# Reading an antibody interface on an OmpR/PhoB-type DNA-binding domain

## The two partners and the site

The target is an OmpR/PhoB-type domain-containing protein from bacteria. The binder is an antibody Fv, and its residues are always labelled VH or VL here. Numbering runs sequentially along each chain.

Target sequence: MGKIFVLSVTDHEEYILSRIMEIIATEPGFDHTVSSHPCNILVFPGLELRLKERTVHRNGELISMTHREFATLAYLANHPSWVFSAGQIYEEVWGGDGENCGTAVASVIGQIRRKLTPDMPKAGYIRTVLGSGYKFEVPQGMAE

Starting design, VH and VL: VH: QVQLQQSGTELKKPGASVKISCKATGYNFTDSFMEWIKQRPGHGLEWIGEIDPYNGKTNYNENFKGKATFTANTSSNTVYMQLSSLTSEDSAVYYCARSGWDLPLDYWGQGTLVTVSA VL: DIVMTQSQKFMSTSVGDRVSVTCKASQNIENNLAWYQEKPGQSPKTLIYSKDLRFSGVPDRFTGSASGTDFTLTITNVQSEDLAEYFCQQHYGNKSTFGGGTKLEIK

The predicted pose of the binder on its target:
Amino acid sequence: MGKIFVLSVTDHEEYILSRIMEIIATEPGFDHTVSSHPCNILVFPGLELRLKERTVHRNGELISMTHREFATLAYLANHPSWVFSAGQIYEEVWGGDGENCGTAVASVIGQIRRKLTPDMPKAGYIRTVLGSGYKFEVPQGMAE
Amino acid sequence: QVQLQQSGTELKKPGASVKISCKATGYNFTDSFMEWIKQRPGHGLEWIGEIDPYNGKTNYNENFKGKATFTANTSSNTVYMQLSSLTSEDSAVYYCARSGWDLPLDYWGQGTLVTVSA
Amino acid sequence: DIVMTQSQKFMSTSVGDRVSVTCKASQNIENNLAWYQEKPGQSPKTLIYSKDLRFSGVPDRFTGSASGTDFTLTITNVQSEDLAEYFCQQHYGNKSTFGGGTKLEIK
């Protein structure tokens, strides 16, 4: 017969969880599973990424994305306004360098743009920085 | 290198139609928009509209709705513009130009002269 | 629609001079302004994008600037090969409009 204990800590108190997990990790024969609630939900005007579920919602509607489309969008959205080269995106999403990486990345970014803002695909959440790469940026007129 | 090759000069009578082609080479055709621009002497440049070659979606300047129609053939990497019900107001040089989503026009075709006269 | 006005249709200058081509937008277009150069017998080429950034291969004597909805292309140390017509373009949102153009003559 097991016992259940529930602990809720603030971000300042997270060191308490670390100490508890150290005690648990050093117990011989104790089986444990670590499951965290998502603090990895990214919310922007008109867009929500649930990183654990790997889902994207646009104005509340679930948007179907391939693995590479989601991985690309999530990579950029975790660092708003940061510029990433096509090579950096390719390495993160494809797992290494490759011939014509700029073409592959551009194609995936095009699909994300079409899917997230189909009526205004040129004015969506991903910006091109000519000669440098791409960045995530909330569309003009939504950032209020 | 990126090149946009347009079809040749057209001489037409009022009321006819014309179809101008723009063949793209040197890049992945479906990764960029193709735009069409009209140039008449004394009137500068006029944006006609754009097409996304990936899905055929078009966006027309209101002044050209019913006048201009865009299509794309991905097998031949070619965009077409048809102008209907030609008048002397349609006499111009017409350019295709590539745009990269949120980037400006970077490559232009050589232009196609259309002359409409009785 | 957003109207782009280039009030000077014709300008004359000399080699070595400084000249400014102006363009006014009828409403706020943010950074969505480009400048193009059309030399006689050639297709237009991109000079400036995002109001003040030079396109690849454009000499640094070409400079873009803005104040509100007033945009300026400045050419310093004008060269004979700068004989061309200069157009501004707005591309705010999904629609685009051009200015009427400014023809630059070199004496």

Structures and binding effects alike are computed here; none has been measured.

The site joins a helix, carrying the target's Gln111, Arg113 and Arg114, to strand residues Arg127 and Thr128 and to loops containing Pro121, Lys122, Leu130 and Gln140. It is rich in positive charge, with nonpolar patches between.

In the starting model, VH answers that charge with acids. VH Glu35 and VH Glu50 form salt bridges with the target's Lys122, VH Asp52 with Arg114, and VH Asp102 with Arg113 and Arg127. VH Trp101 lies across the helix and Pro121, while VH Leu103 and VL Tyr49 cover Leu130.

## CDR-L1 beside Gln140

The first variant carries VL E30Y and VL N32Y. VL Glu30 hydrogen-bonds to and packs against the target's Gln140; VL Asn32 has no steady contact. Computed binding is essentially unchanged, so the starting design remains the current lead. VL Tyr30 now packs on Gln140 and Gly141, and VL Tyr32 hydrogen-bonds to Arg127. Perhaps these contacts merely offset the lost hydrogen bond.

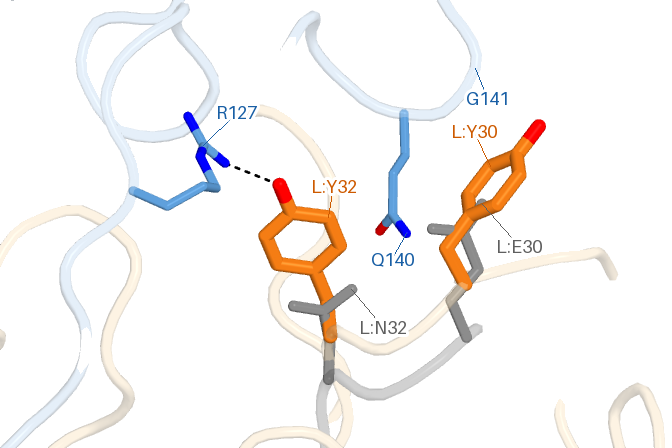
VL E30Y and N32Y near the target's Arg127, Gln140 and Gly141, with old side chains in gray, new ones in orange and target residues in blue. Each close-up shows one of several predicted models, with close polar atoms joined by dashes; the text goes by what most predictions agree on, which may be fewer bonds.

## The central strand and the Lys122 loop

The next variant combines VH F33Y, VH L103R and VL Y49R. VH Phe33 packs on the target's Lys122, VH Leu103 on Thr128 and Leu130, and VL Tyr49 on Leu130. The variant is much less likely to bind, by the model, and is dropped. No trustworthy pose emerges, so its new contacts cannot be read. One plausible reason is that two added arginines bring positive charge to an already basic surface, though the three replacements are not separated.

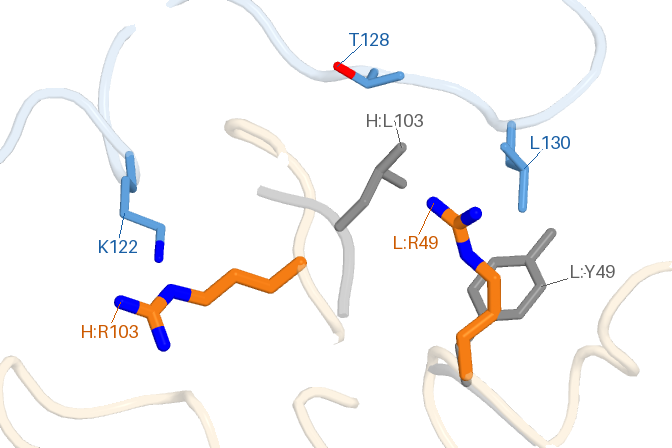
VH L103R and VL Y49R laid onto the earlier design's pose, near the target's Lys122, Thr128 and Leu130.

Another variant makes VH Y54L, VH D102K and VL N94L together. VH Tyr54 hydrogen-bonds to the target's Gln111 and packs on Gln111 and Arg114. VH Asp102 bridges Arg113 and Arg127 and also hydrogen-bonds to Thr128; VL Asn94 packs on Met120. The calculation strongly disfavors the trio, and the lead stands. Again the model cannot place the complex reliably. Reversing the charge at VH 102, opposite two arginines, is a likely contributor, but the others may share the blame.

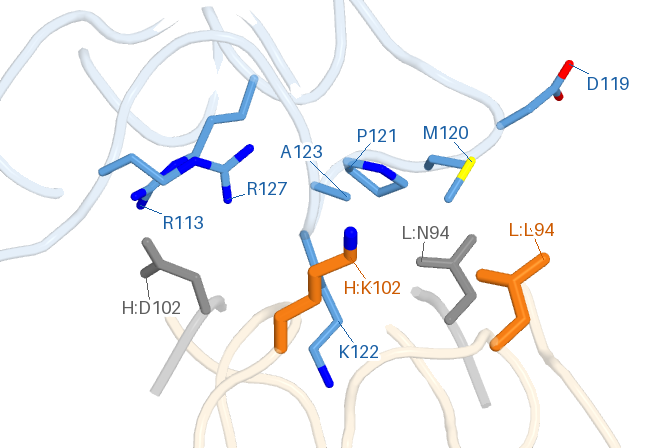
VH D102K and VL N94L laid onto the earlier design's pose, among target residues that include Arg113, Met120, Lys122 and Arg127.

## CDR-H1 at the helix edge

VH T30D, VH D31H and VL Y49F come next. The backbone of VH Thr30 hydrogen-bonds to the target's Arg114, VH Asp31 lies only at the margin of Thr103 and Ser107, and VL Tyr49 packs on Leu130. This variant underperforms the current lead in silico by a wide margin and is set aside. Yet all three positions keep their listed contacts; the only recorded loss is the hydrogen bond from VL Glu30 to Gln140. The contacts do not adequately explain so large a drop.

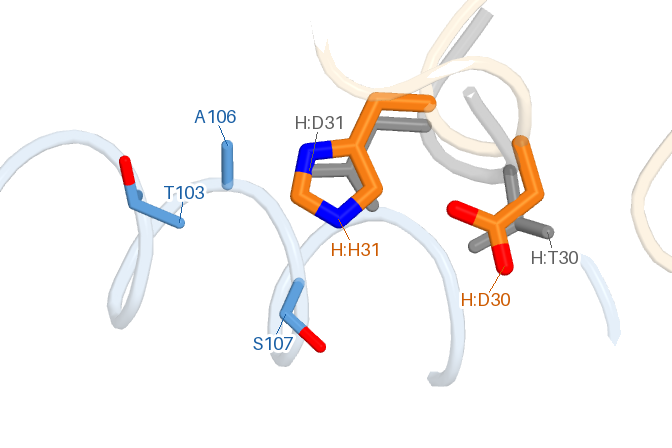
VH T30D and D31H near the target's Thr103, Ala106 and Ser107.

## CDR-H2 and CDR-H3 over the arginines

The following variant pairs VH Y54F with VH G100L. VH Tyr54 makes the Gln111 and Arg114 contacts already described, while VH Gly100 touches nothing steadily. Computed binding goes up, and both replacements enter the current lead. VH Phe54 keeps its packing but gives up the hydrogen bond to the target's Gln111; VH Leu100 gains no steady contact, and VH Phe33 newly packs on Pro121. The hydrogen bond thus appears dispensable in this pairing, but the source of the gain is unresolved.

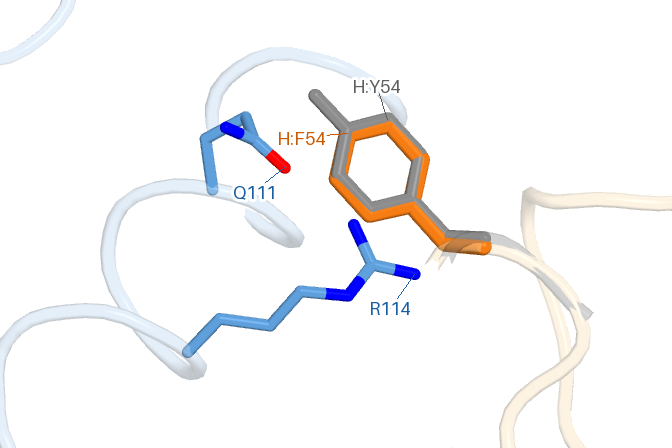
VH Y54F beside the target's Gln111 and Arg114.

From that lead, a variant combines VH F54Y, which restores the earlier tyrosine, with VH W101D and VL N94I. VH Phe54 packs on Gln111 and Arg114, VH Trp101 on Gly110, Arg113, Arg114 and Pro121, and VL Asn94 on Met120, all in the target. Modelled binding falls sharply, so the lead is kept. The pose is too uncertain to interpret. Aspartate lacks tryptophan's broad aromatic surface, which may account for part of the loss.

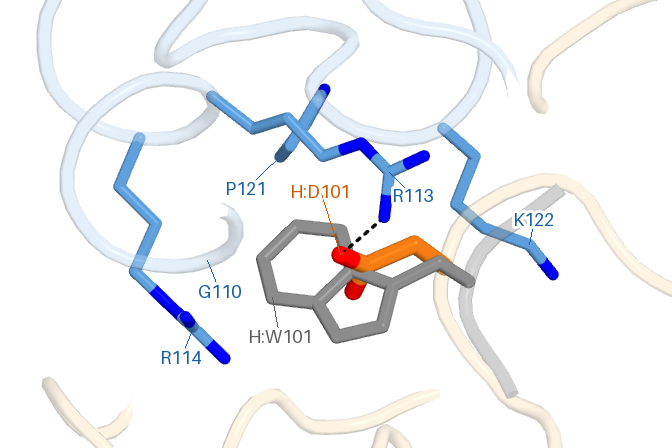
VH W101D among the target's Gly110, Arg113, Arg114, Pro121 and Lys122.

VH D102F, VL E30Y and VL Y49R form the next combination. VH Asp102 holds its salt bridges to the target's Arg113 and Arg127 and its hydrogen bonds to Thr128; VL Glu30 packs on Gln140 and VL Tyr49 on Leu130. The model rates this variant far less likely to bind, and it goes no further. It too lacks a dependable pose. Phenylalanine cannot supply the negative charge of VH Asp102, a probable handicap beside two arginines, although VL Y49R may also contribute.

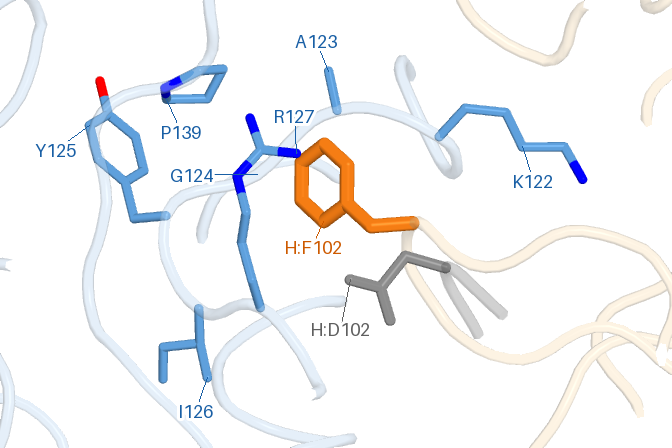
VH D102F near target residues that include Lys122, Ile126, Arg127 and Pro139.

## The outer loops, CDR-H1 and CDR-L1

A single replacement, VH T30V, tests the residue whose backbone hydrogen-bonds to the target's Arg114. The calculation favors neither version, and the current lead is retained. VH Val30 stays near Arg114 but loses the hydrogen bond, which therefore seems to add little to predicted binding.

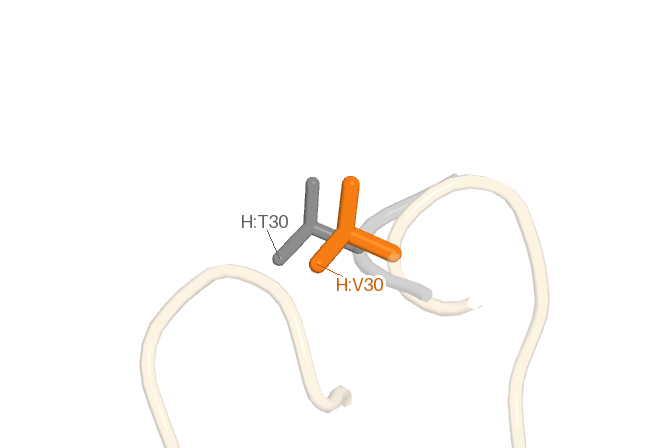
VH T30V, with no target residue close enough to be drawn.

VL E30Y now appears alone. In the current lead, VL Glu30 packs on the target's Gln140. The variant outperforms that lead in silico and replaces it. VL Tyr30 packs on Gln140 and Gly141 and hydrogen-bonds to Glu144. Elsewhere, VH Trp101 gains packing on Lys122 while VH Glu50 loses its own packing there. The larger aromatic side chain probably helps by covering more of this edge. The same replacement, paired with VL N32Y on the starting design, made no difference, so its benefit may depend on its surroundings.

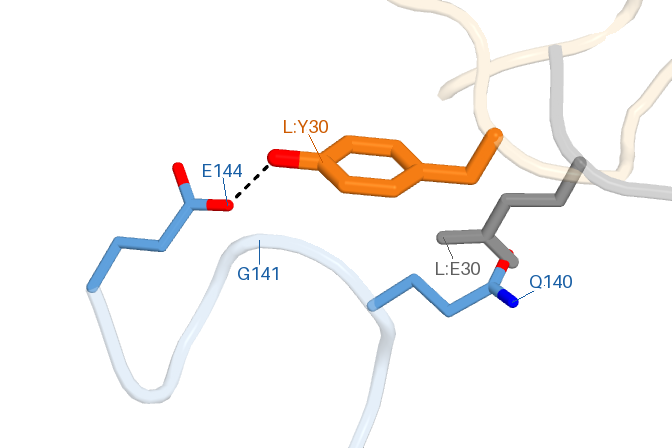
VL E30Y beside the target's Gln140, Gly141 and Glu144.

Another variant joins VH D31L, VL N32Y and VL F55Y. VH Asp31 sits at the fringe of the target's Thr103, Ala106 and Ser107, VL Asn32 at the fringe of Gln140, and VL Phe55 packs on Leu130. The set is favored by the calculation, and all three replacements are carried forward. VH Leu31 now packs firmly on Thr103, Ala106 and Ser107. VL Tyr32 makes only marginal contact with Arg127 and Gln140, and VL Tyr55 keeps the Leu130 packing. A nonpolar side chain plausibly suits Ala106 better than an acid does, but the gain belongs to the set.

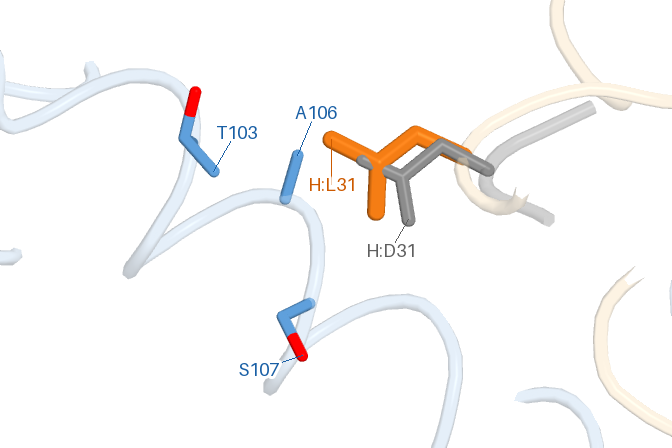
VH D31L against the target's Thr103, Ala106 and Ser107.

## CDR-H2 and CDR-H1 along the helix

VH D52G and VH N55D are tried together. VH Asp52 forms a salt bridge with the target's Arg114, which VH Asn55 only grazes. Computed binding goes down, and the lead is unchanged. VH Gly52 makes no steady contact, and VH Asp55 still only grazes Arg114. Losing the charge pair is the likeliest reason: the new acid at VH 55 does not rebuild it. Packing by VH Leu31 on Ala106 and the hydrogen bond from VH Lys57 to the backbone of Pro118 also disappear.

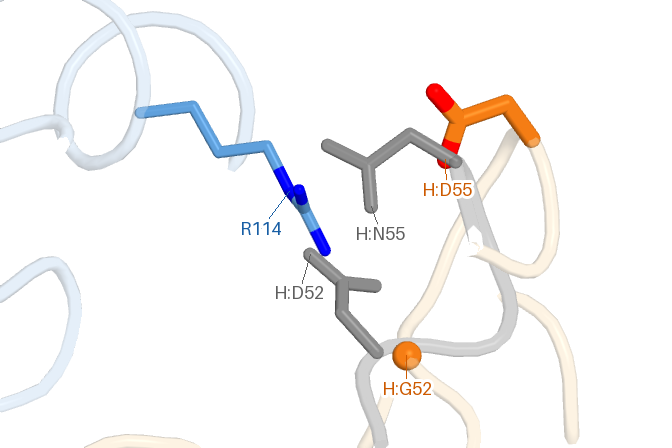
VH D52G and N55D near the target's Arg114.

VH L31P replaces the leucine that packs on the target's Thr103, Ala106 and Ser107. By the model, this variant is less likely to bind, so VH Leu31 stays. VH Pro31 makes no steady contact with the target. The lost nonpolar packing offers a simple explanation.

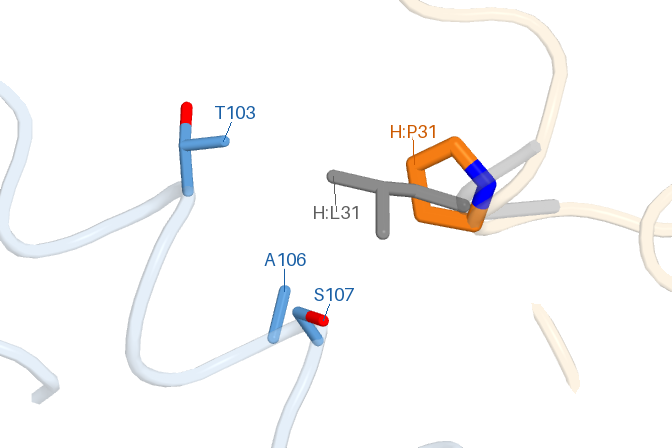
VH L31P beside the target's Thr103, Ala106 and Ser107.

VH D52W returns to the partner of the target's Arg114, this time alone. It is heavily disfavored by the calculation and is not adopted. VH Trp52 packs on Arg114 and Pro121, but the salt bridge is gone, as are the packing of VH Leu31 on Thr103 and of VH Phe54 on Gln111. Aromatic contact apparently does not make up for the missing negative charge.

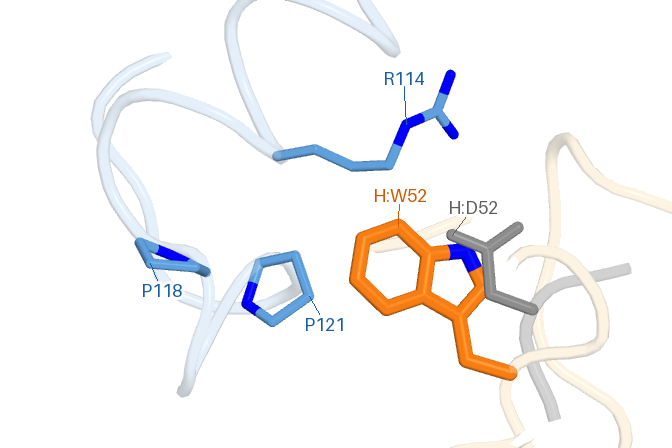
VH D52W near the target's Arg114, Pro118 and Pro121.

## CDR-H3 across the helix and loop

VH W101Y trades one aromatic residue for another where VH Trp101 packs on the target's Gly110, Arg113, Arg114 and Pro121. Predicted binding drops steeply, and the tryptophan is retained. VH Tyr101 still packs on Gly110 and Arg113 and hydrogen-bonds to Arg114, but no longer packs on Arg114 or Pro121. The smaller ring system probably covers too little of the surface, and the hydrogen bond does not compensate.

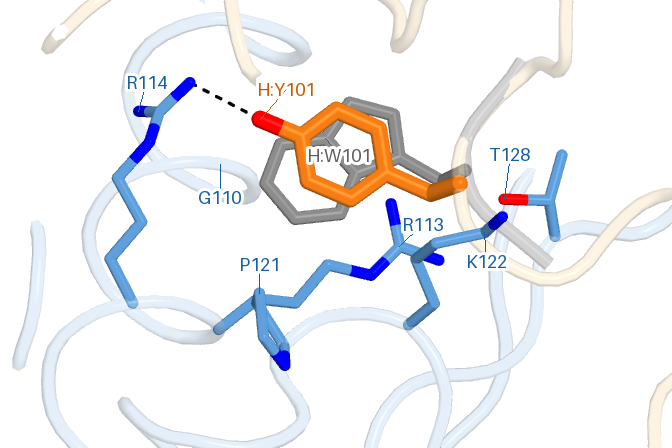
VH W101Y among target residues that include Gly110, Arg113, Arg114 and Pro121.

The last variant couples VH F33I with VH W101D. VH Phe33 packs on the target's Lys122, and VH Trp101 spans the helix and Pro121 as before. The pair greatly underperforms the current lead in silico and is rejected. With no reliable pose, its contacts remain unknown. Both replacements remove aromatic surface, a reasonable suspect, but their effects cannot be divided.

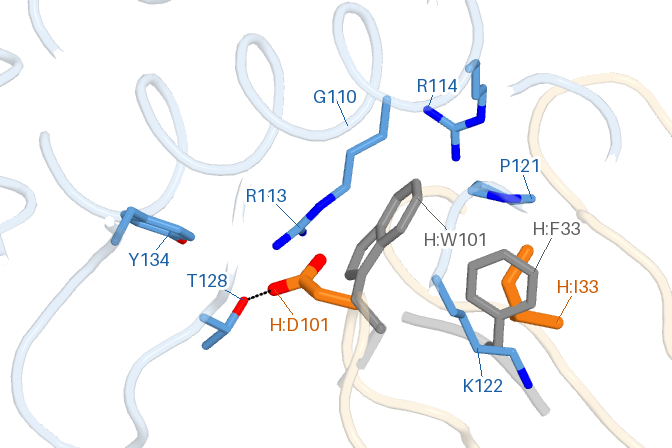
VH F33I and W101D near target residues that include Arg113, Arg114, Pro121 and Lys122.

## The complete interface

The overall best design is therefore the lead that carries VH D31L, Y54F and G100L with VL E30Y, N32Y and F55Y. The calculation favors it over the starting design by a large margin, with a confident predicted interface.

Final design, VH and VL: VH: QVQLQQSGTELKKPGASVKISCKATGYNFTLSFMEWIKQRPGHGLEWIGEIDPFNGKTNYNENFKGKATFTANTSSNTVYMQLSSLTSEDSAVYYCARSLWDLPLDYWGQGTLVTVSA VL: DIVMTQSQKFMSTSVGDRVSVTCKASQNIYNYLAWYQEKPGQSPKTLIYSKDLRYSGVPDRFTGSASGTDFTLTITNVQSEDLAEYFCQQHYGNKSTFGGGTKLEIK

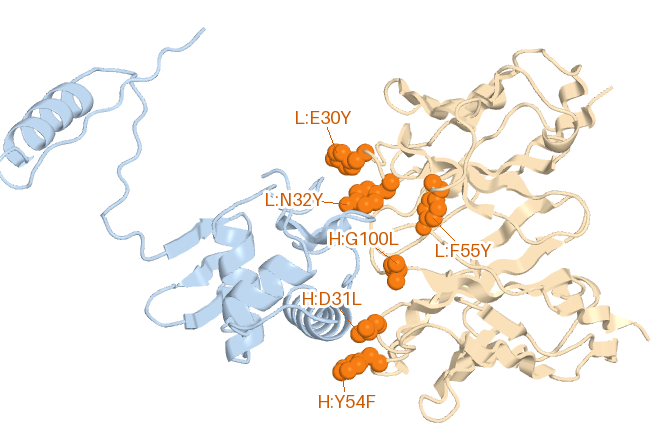
The whole final complex, with the target in pale blue, the binder in pale orange and the side chains that differ from the start as orange spheres.

## What this target wants from a binder

The predictions favor a broad aromatic residue at VH 101, across the target's helix and Pro121. Tryptophan is the clearest requirement there, since even tyrosine alone costs a great deal. They also favor an acid at VH 52 to pair with Arg114: tryptophan alone fails badly, and glycine does worse in a paired variant.

VH Asp102 fits the same logic beside Arg113 and Arg127. Lysine and phenylalanine there appear only in poorly scoring combinations, so the case is suggestive. VH Glu35 and VH Glu50, which hold Lys122, are never varied; keeping them is prudent but untested.

At the edges, nonpolar packing looks useful. Leucine at VH 31 suits the Thr103, Ala106 and Ser107 patch better than proline does, and tyrosine at VL 30 can help near Gln140. Phenylalanine at VH 54 is compatible with the best design, though its own effect is unproven. Around Leu130, VH Leu103 and VL Tyr49 are sensible to keep, as arginine at either occurs only in variants that fare badly.

The main things to avoid are giving up the acid that faces Arg114, shrinking the aromatic surface at VH 101 and, more tentatively, adding positive charge to this basic site. A new hydrogen bond is no guarantee of a gain: in these predictions, charge pairing and well-covered surface matter more.